Antibody substitutions against an XRE family transcriptional regulator

The target, an XRE family transcriptional regulator from Bacillales: MRKIRNNLKSLLESKGWEQKKLSEVTGIREATISDMCRNINKMYSRQVLEKIADALEIDDINKIIEIENG

The starting antibody Fv, numbered sequentially along each chain: VH: QVQLVQSGGGVVQPRRSLRLSCAASGFTLRNATMHWVRQAPGKGLEWVAVIWTRIGETYYADSVKGRFTVSRDNSKNTLYLQMNSLRAEDTSVYYCARRRVELLSNLRFFRFTDTWGQGTLVTVSS VL: QPVLTQPPSASGSPGQRVTISCSGSSSNIGSNHVNWYQQLPGTAPKLLIYSNNERASGVPDRFSGSKSGTSASLAISGLQSEDEAVYYCAARGGSLTPSTVFGGGTKLTVL

Backbone model:
């Protein structure tokens, strides 16, 4: 079974940001960011992904989310 | 329609200060990512700074770091560039501009500047 | 001095094809998309080409862009007098940095 996994936690670690910082910069609710860092989301909003990419200077969606086999 | 209307330029002596304004209409500044870009007379474009306007997080070009400060007043929908310790090489037309990020069908994020202000001339001269 | 290298000038006669080069490095053009901006005399720049080769809204199909390695190219076919402008390439300045680097601009003259 394929699963969607996101790398937001590691991206924040590499930038040295806390989840609260990303929430404040982007306007995304802290709960949404926390859920993403815990990899519990079933869906991802295009707008949420665009705001994260804008703040973290990401140009490839695969740096944020990827498909896992298994 | 989206507009950026600039003001605040002029002639100023070296080592003095000047503040530029950029009033936004047609969109909510608080939800935007904004740039300043400058162009010396007869020369090319030089990126100056970016601001994520929600909380005022900023990043500056090395040529202006420590001397220039970008800020905004979200209640007035207005972006500012505070320029301190001005030098002759700061003489330029200064543009404010809006940066957009969109996810394209090729699964990449595209960054582009969709709206530019009209430009404000700053001349630093003795 | 600009980080991206463009020829300072280019010229062509009406109906001809002109190309404008833009040379960078692995950290800018090599890793990132290239945009092109057109600046008509006395005006602010406007977006012409984005994502290496996509035309902005309202841009005629005689404008095209390409990227290979650390270089990019803007081509203008069927050259017209209104194409006389300065053309700038731009890219993100490095991986995960918010900076933008520009070329020095190419002044296109239509003869």
């Amino acid at each position: 079974m394929r699963k969607i996994r996101n790398n937001l936690k590691s991206l924040l670690e590499s930038k040295g940001w806390e989840q609260k910082k990303l929430s404040e910069v982007t306007g995304i609710r802290e709960a949404t960011i926390s859920d993403m860092c815990r990899n519990i989301n079933k869906m991802y909003s295009r707008q949420v992904l665009e705001k994260i990419a804008d703040a973290l200077e990401i140009d490839d969606i695969n740096k944020i989310i990827e498909i896992e086999n298994g | 329609q989206v507009q950026l209307v600039q003001s605040g330029g002029g002639v100023v002596q070296p080592r003095r200060s000047l503040r530029l304004s950029c009033a936004a209409s047609g969109f909510t500044l608080r939800n935007a990512t904004m740039h300043w870009v400058r162009q010396a007379p007869g020369k090319g474009l030089e990126w100056v700074a970016v601001i994520w306007t929600r909380i005022g997080e900023t990043y500056y070009a090395d040529s202006v770091k420590g001397r220039f400060t970008v800020s905004r007043d979200n209640s007035k929908n207005t972006l500012y560039l505070q320029m301190n310790s001005l030098r002759a090489e700061d003489t330029s037309v200064y543009y404010c501009a809006r940066r957009r990020v969109e996810l394209l069908s090729n699964l990449r994020f595209f960054r582009f500047t969709d709206t530019w202000g009209q430009g404000t001339l700053v001349t630093v001269s003795s | 001095q600009p980080v991206l290298t463009q020829p300072p000038s280019a010229s062509g006669s009406p109906g001809q094809r002109v190309t404008i080069s833009c040379s960078g490095s692995s950290s800018n053009i090599g890793s990132n998309h290239v945009n092109w901006y057109q600046q008509l005399p006395g005006t602010a720049p406007k977006l012409l080409i984005y994502s290496n080769n996509e035309r902005a809204s309202g841009v005629p199909d005689r404008f095209s862009g390409s990227k290979s390695g650390t270089s990019a190219s803007l081509a203008i076919s069927g050259l017209q007098s209104e194409d006389e402008a300065v053309y700038y390439c731009a890219a993100r300045g490095g991986s995960l940095t918010p900076s933008t680097v520009f070329g020095g601009g190419t002044k296109l003259t239509v003869l």

Every structure and binding effect described here is predicted by computation rather than measured.

Candidate 1. What does heavy L103->R, in CDR-H3, do to the starting design? Prediction: A large loss. Heavy L103 lies against target R46, E50 and I61, and its backbone hydrogen-bonds to E50. With arginine, the complex cannot be modelled reliably. A long, positive side chain probably suits neither hydrophobic I61 nor like-charged R46, even with acidic E50 nearby. The starting sequence remains the working design.

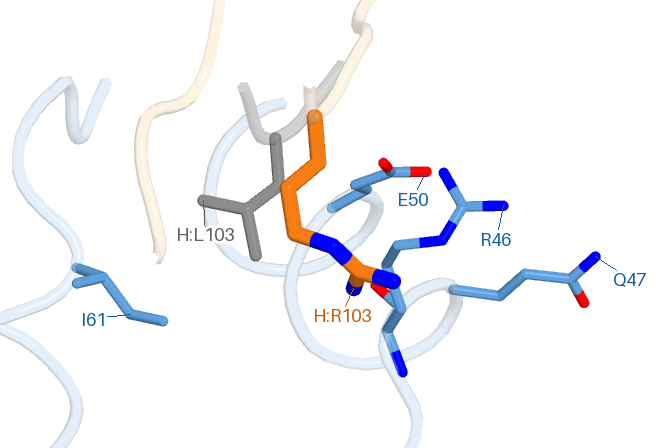
Heavy L103->R overlaid on the earlier pose near target R46, E50 and I61, with the old side chain gray, the new one orange and target residues blue. Each close-up shows one of several predicted models, with close polar atoms joined by dashes; the text goes by what most predictions agree on, which may be fewer bonds.

Candidate 2. How does light T97->E, in CDR-L3, compare with the working design? Prediction: It scores about the same. Threonine and glutamate both only graze target E57, which may be why the added negative charge is tolerated. Elsewhere, light H33 gains contact with target D59 and heavy E57 leans on target K21, to no net benefit. The substitution is not kept.

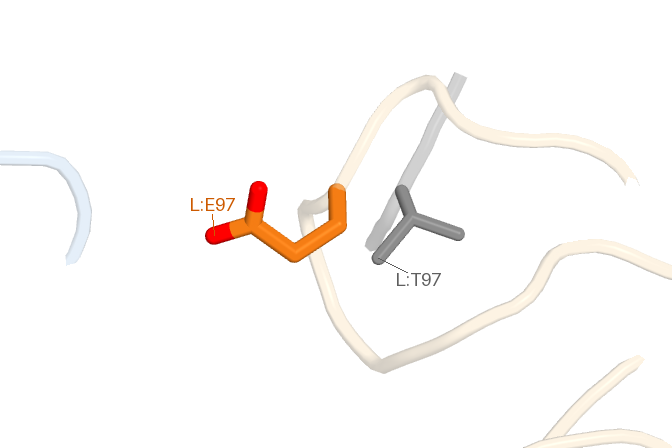
Light T97->E, with no target residue near enough to draw.

Candidate 3. What follows from light R92->V, also in CDR-L3? Prediction: The substitution is predicted to be harmless. Light R92 forms a salt bridge with target D59 and a hydrogen bond to the backbone of target E57, whereas valine makes no lasting contact. These polar links apparently add little, perhaps because water can take their place. The working design keeps arginine.

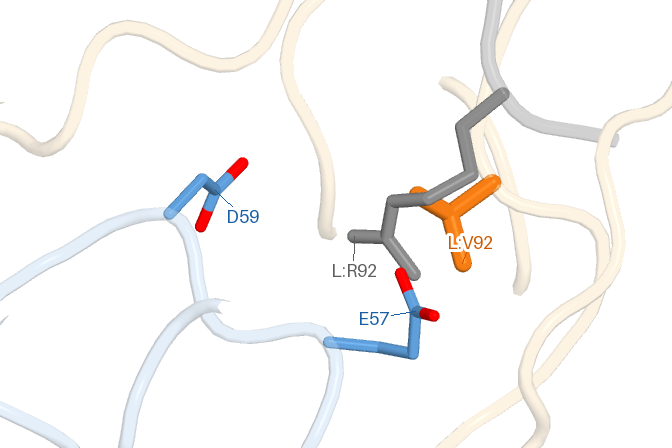
Light R92->V beside target E57 and D59.

Candidate 4. What happens when heavy V101->H, E102->Y, R108->Y and R111->N are combined in CDR-H3? Prediction: A loss, with no dependable model of the complex. In the working design, heavy V101 rests on target D54 and heavy E102 skims target E50. Heavy R108 forms a salt bridge with target D60, while heavy R111 pairs with target E57 and hydrogen-bonds to the backbone of A53 and I58. Taking positive charge away from this acidic surface may hurt, but no single substitution can be blamed. None is kept.

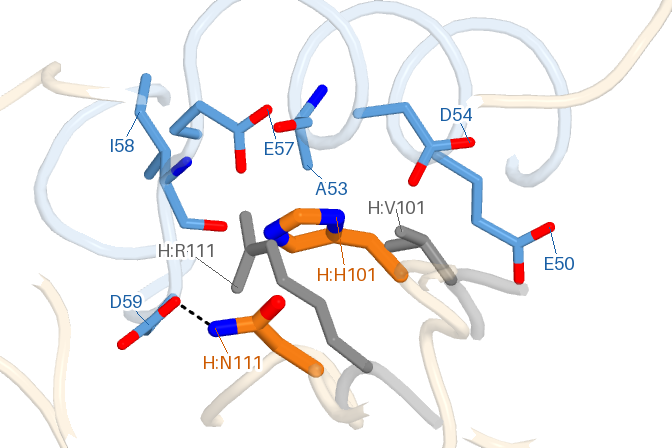
Heavy V101->H and R111->N near target E50, A53, D54 and E57.

Candidate 5. How does light P98->I, in CDR-L3, fare? Prediction: It scores below the working design. Isoleucine sits against target E57 just as proline does, and new contacts even appear, between heavy W52 and target W17 and between light H33 and target D59. The contacts do not explain the loss, though proline's rigid ring may help hold the loop in shape. Proline stays.

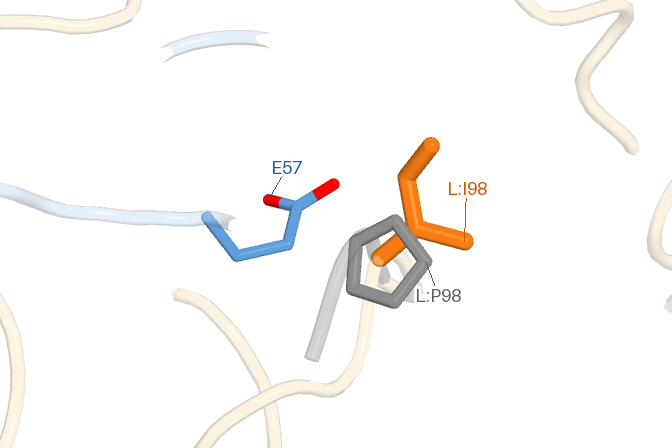
Light P98->I next to target E57.

Candidate 6. What is the effect of heavy I55->S, in CDR-H2? Prediction: A gain. Serine keeps isoleucine's contacts with target E24 and V25, and nearby heavy W52 acquires a hydrogen bond to target D54. A small polar side chain may suit the charged neighborhood of E24 better, or give the loop room to settle. This candidate becomes the working design.

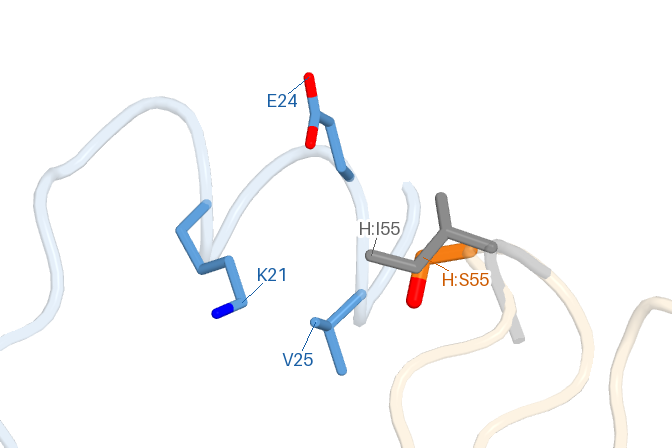
Heavy I55->S beside target K21, E24 and V25.

Candidate 7. Where does heavy R111->F, in CDR-H3, leave the design? Prediction: The substitution is predicted to be helpful. Arginine lies along target E57 and forms a salt bridge with it, while phenylalanine spreads across target D54, E57, I58 and D59. Light R92 now supplies a salt bridge to that glutamate, heavy W52 hydrogen-bonds to the backbone of target D54, and heavy R108 rests on target D59. Broad aromatic packing seems to be worth more here than a charge pair that a neighbor can provide. Heavy F111 joins S55 in the working design.

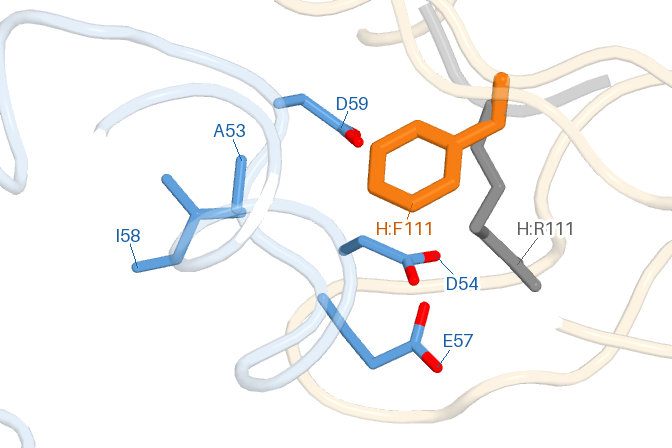
Heavy R111->F among target A53, D54, E57, I58 and D59.

Candidate 8. What comes of heavy F109->V, in the same loop? Prediction: A loss. Heavy F109 covers a patch formed by target L49, E50, A53, I58, D59, D60, I61 and I64. Valine keeps the backbone hydrogen bond to D59 but reaches only A53, D59 and I61, and the contacts that heavy W52 and R108 gained in candidate 7 disappear. Valine is hydrophobic too, but probably too small to fill this largely nonpolar site. Phenylalanine is retained.

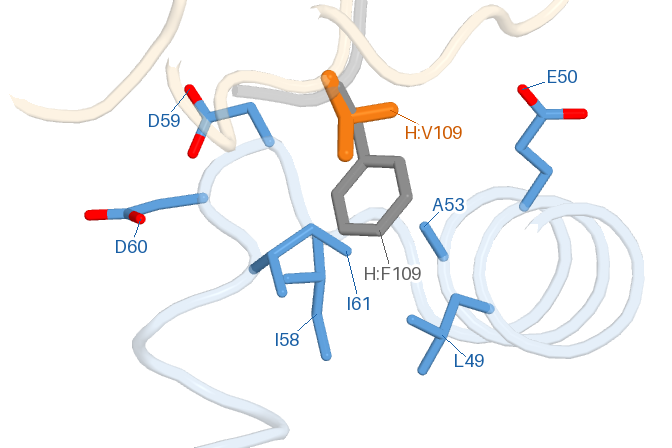
Heavy F109->V with target L49, E50, A53, I58, D59 and I61.

Candidate 9. What results from combining heavy E57->D in CDR-H2, heavy L107->G and T113->S in CDR-H3, and light L96->D in CDR-L3? Prediction: The set scores above the working design. Heavy D57 preserves the salt bridge with target K21 but gives up contact with target W17. Heavy G107 keeps the backbone hydrogen bond to target I61, which needs no side chain. Heavy position 113 has no stable target contact either way. Light L96 brushes target L56, E57 and I58, and aspartate brushes only E57. Meanwhile, heavy R108 gains a hydrogen bond to the backbone of target D59, and heavy F111 withdraws from target D54 and D59. The gain cannot be assigned to any one substitution, and all four are carried forward.

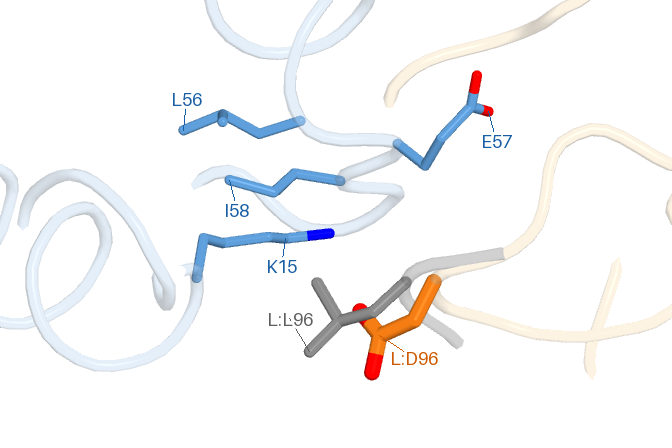
Light L96->D near target K15, L56, E57 and I58.

Candidate 10. How does the working design respond to light N32->H, in CDR-L1? Prediction: No appreciable change. Asparagine only just reaches target D59, while histidine rests against it and forms a hydrogen bond. At the rim of the interface, that bond may merely replace one with water. Asparagine stays.

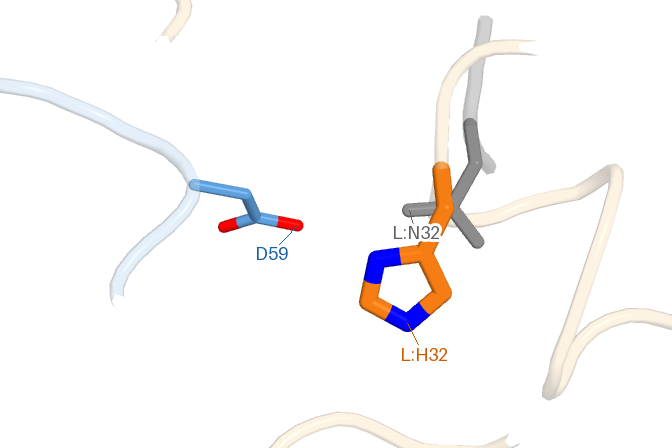
Light N32->H beside target D59.

Candidate 11. What happens with heavy S55->D in CDR-H2, heavy E102->V in CDR-H3, and light R92->F and T97->E in CDR-L3? Prediction: A large loss, and the placement on the target becomes uncertain. In the working design, heavy S55 touches target E24 and V25, and light R92 makes a salt bridge and a hydrogen bond with target E57. Heavy E102 and light T97 are marginal contacts. Aspartate might repel target E24, and light R92 may matter more now that heavy R111 is gone. Light T97->E was harmless alone in an earlier design, but the cause here is unresolved. The set is discarded.

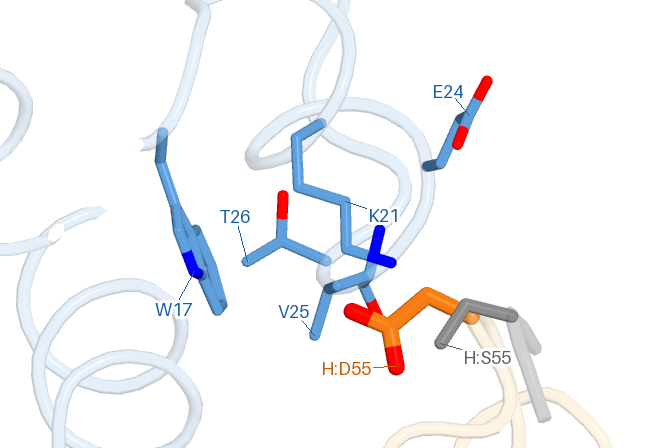
Heavy S55->D overlaid on the earlier pose near target K21, E24 and V25.

Candidate 12. What does heavy N106->D, in CDR-H3, do? Prediction: It scores level with the working design. Neither asparagine nor aspartate holds a contact with the target, so the new charge is probably too far from the acidic surface to matter. The substitution is left out.

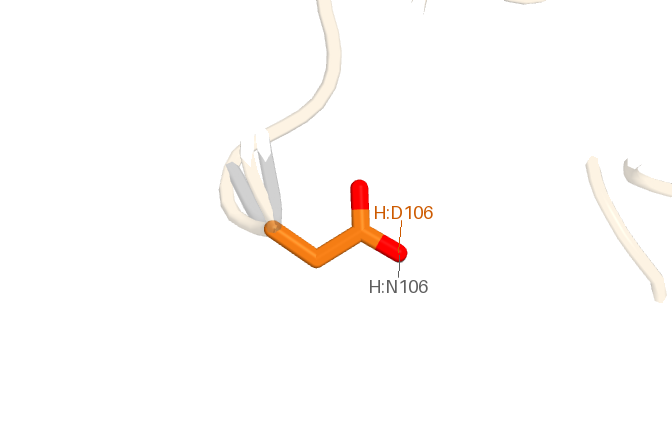
Heavy N106->D, with no target residue within drawing range.

Candidate 13. How do heavy T33->V in CDR-H1, S55->G in CDR-H2 and V101->N in CDR-H3 fare together with light T97->S in CDR-L3? Prediction: They score far below the working design, and no reliable binding arrangement emerges. Heavy T33 hydrogen-bonds to target D54, which valine's side chain cannot do, and heavy V101 rests on that same aspartate. Glycine removes the side chain beside target E24 and V25, while light T97 has little contact to lose. Disturbing the surroundings of target D54 is a plausible cause, though this combination cannot establish it. None is adopted.

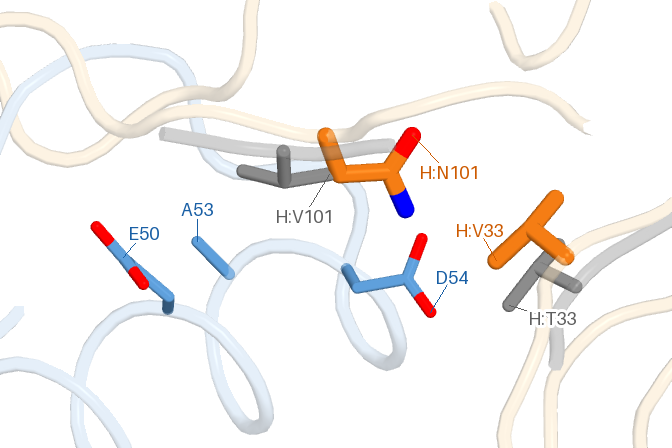
Heavy V101->N and T33->V overlaid on the earlier pose near target E50, A53 and D54.

Candidate 14. What about light T97->S on its own? Prediction: It is predicted to be harmless. Serine, like threonine, has only glancing contact with target E57. Together with candidate 2, this suggests a tolerant position, and it points to the heavy substitutions as the likely source of the loss in candidate 13. The working design is unchanged.

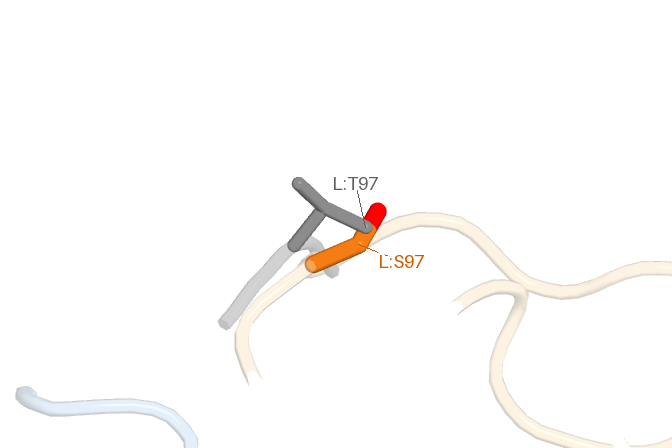
Light T97->S, with no target residue close enough to show.

Candidate 15. What is the outcome of heavy F109->K, in CDR-H3? Prediction: A large loss. The phenylalanine ring packs against target L49, A53, I58, I61 and I64, and with lysine there is no trustworthy model of the complex. Although acidic residues border the site, lysine would probably bring its charge into a hydrophobic center. As with valine, the lack of a broad nonpolar ring appears costly. Heavy F109 stays.

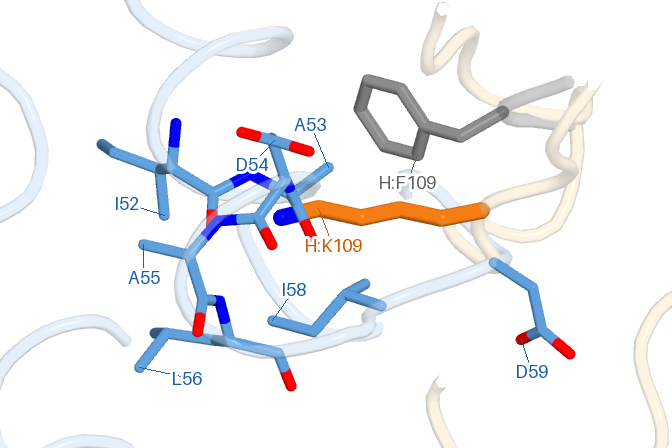
Heavy F109->K overlaid on the earlier pose near target A53, D54, I58 and D59.

Candidate 16. How does light N32->S, in CDR-L1, compare? Prediction: Neither a gain nor a loss. Asparagine's faint contact with target D59 disappears with the shorter serine. Since histidine's closer contact also makes no difference, this position seems to contribute little. The substitution is not taken up.

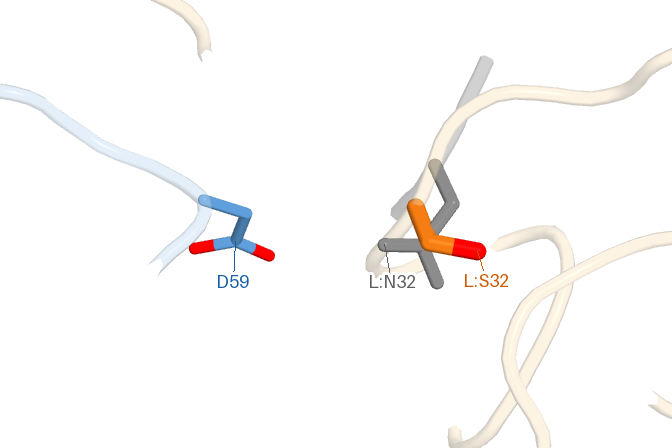
Light N32->S near target D59.

Candidate 17. What follows from heavy V101->K, R108->N and F109->K in CDR-H3, plus light P98->K in CDR-L3? Prediction: The combination is predicted to be very harmful, and the complex cannot be placed with confidence. It replaces the valine against target D54, the arginine that forms salt bridges with target D59 and D60, the phenylalanine on the hydrophobic patch and the proline against target E57. Heavy F109->K alone causes a large predicted loss, so it could account for this result, leaving the other effects unknown. The working design stands.

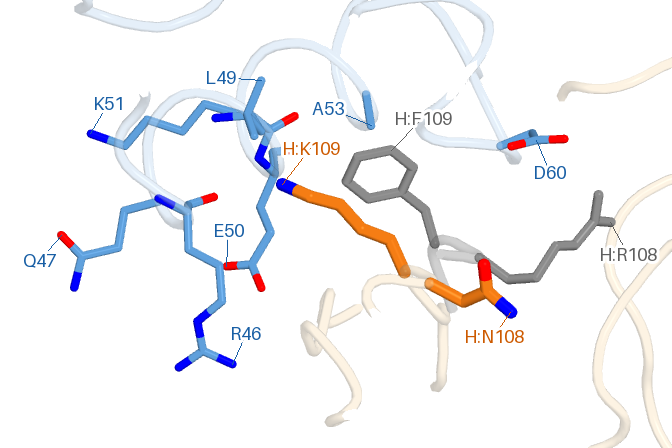
Heavy F109->K and R108->N overlaid on the earlier pose near target L49, E50, A53 and D60.

Candidate 18. What does heavy T33->N, in CDR-H1, do? Prediction: It scores far below the working design. Threonine hydrogen-bonds to target D54, and with asparagine no dependable complex is modelled. Asparagine can also donate hydrogen bonds, so polarity alone seems insufficient. The site probably needs threonine's compact shape and the exact placement of its hydroxyl, which would also fit the loss in candidate 13, where valine is present. Threonine is kept.

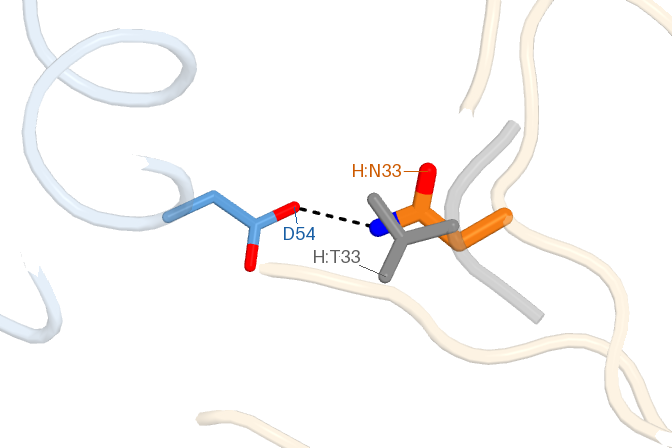
Heavy T33->N next to target D54.

The best design overall is candidate 9, which scores far above the start and has a confidently predicted interface. It carries heavy I55->S, E57->D, L107->G, R111->F and T113->S, and light L96->D.

Its sequence: VH: QVQLVQSGGGVVQPRRSLRLSCAASGFTLRNATMHWVRQAPGKGLEWVAVIWTRSGDTYYADSVKGRFTVSRDNSKNTLYLQMNSLRAEDTSVYYCARRRVELLSNGRFFFFSDTWGQGTLVTVSS VL: QPVLTQPPSASGSPGQRVTISCSGSSSNIGSNHVNWYQQLPGTAPKLLIYSNNERASGVPDRFSGSKSGTSASLAISGLQSEDEAVYYCAARGGSDTPSTVFGGGTKLTVL

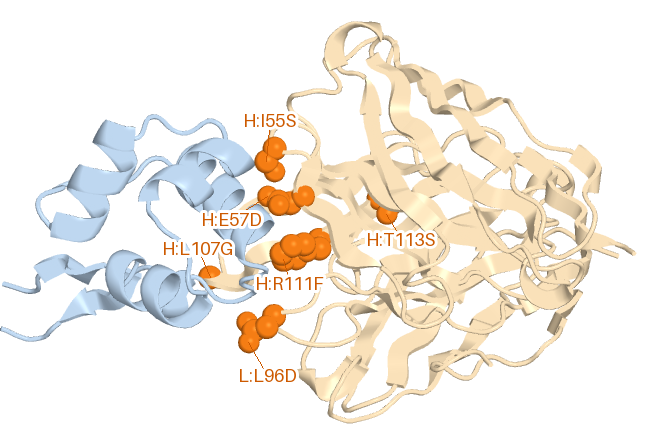
The whole final complex, with the target pale blue, the binder pale orange and side chains that differ from the start as orange spheres.

For this target, the predictions favor hydrophobic CDR-H3 side chains on a patch bordered by acidic residues. Heavy position 109 calls for a large ring such as phenylalanine over target L49, A53, I58, I61 and I64. Leucine suits heavy 103, against target E50 and I61, and phenylalanine is preferred to arginine at heavy 111, beside target E57 and I58. Outside that loop, the predictions favor threonine at heavy 33 for its hydrogen bond to target D54, small polar serine at heavy 55 beside target E24 and V25, and proline at light 98.

The best model also pairs heavy R99 with target D54 and E57, heavy R108 with target D59 and D60, and heavy D57 with target K21, while heavy W52 hydrogen-bonds to target D54. None of these positions is tested alone, so their individual worth is uncertain. Light 32, light 97 and heavy 106 tolerate the substitutions tried, but offer no predicted gain.

The predictions argue against shrinking heavy F109, swapping heavy T33 for asparagine or light P98 for isoleucine, and placing a positive charge at heavy 103 or 109, however acidic the surrounding surface looks.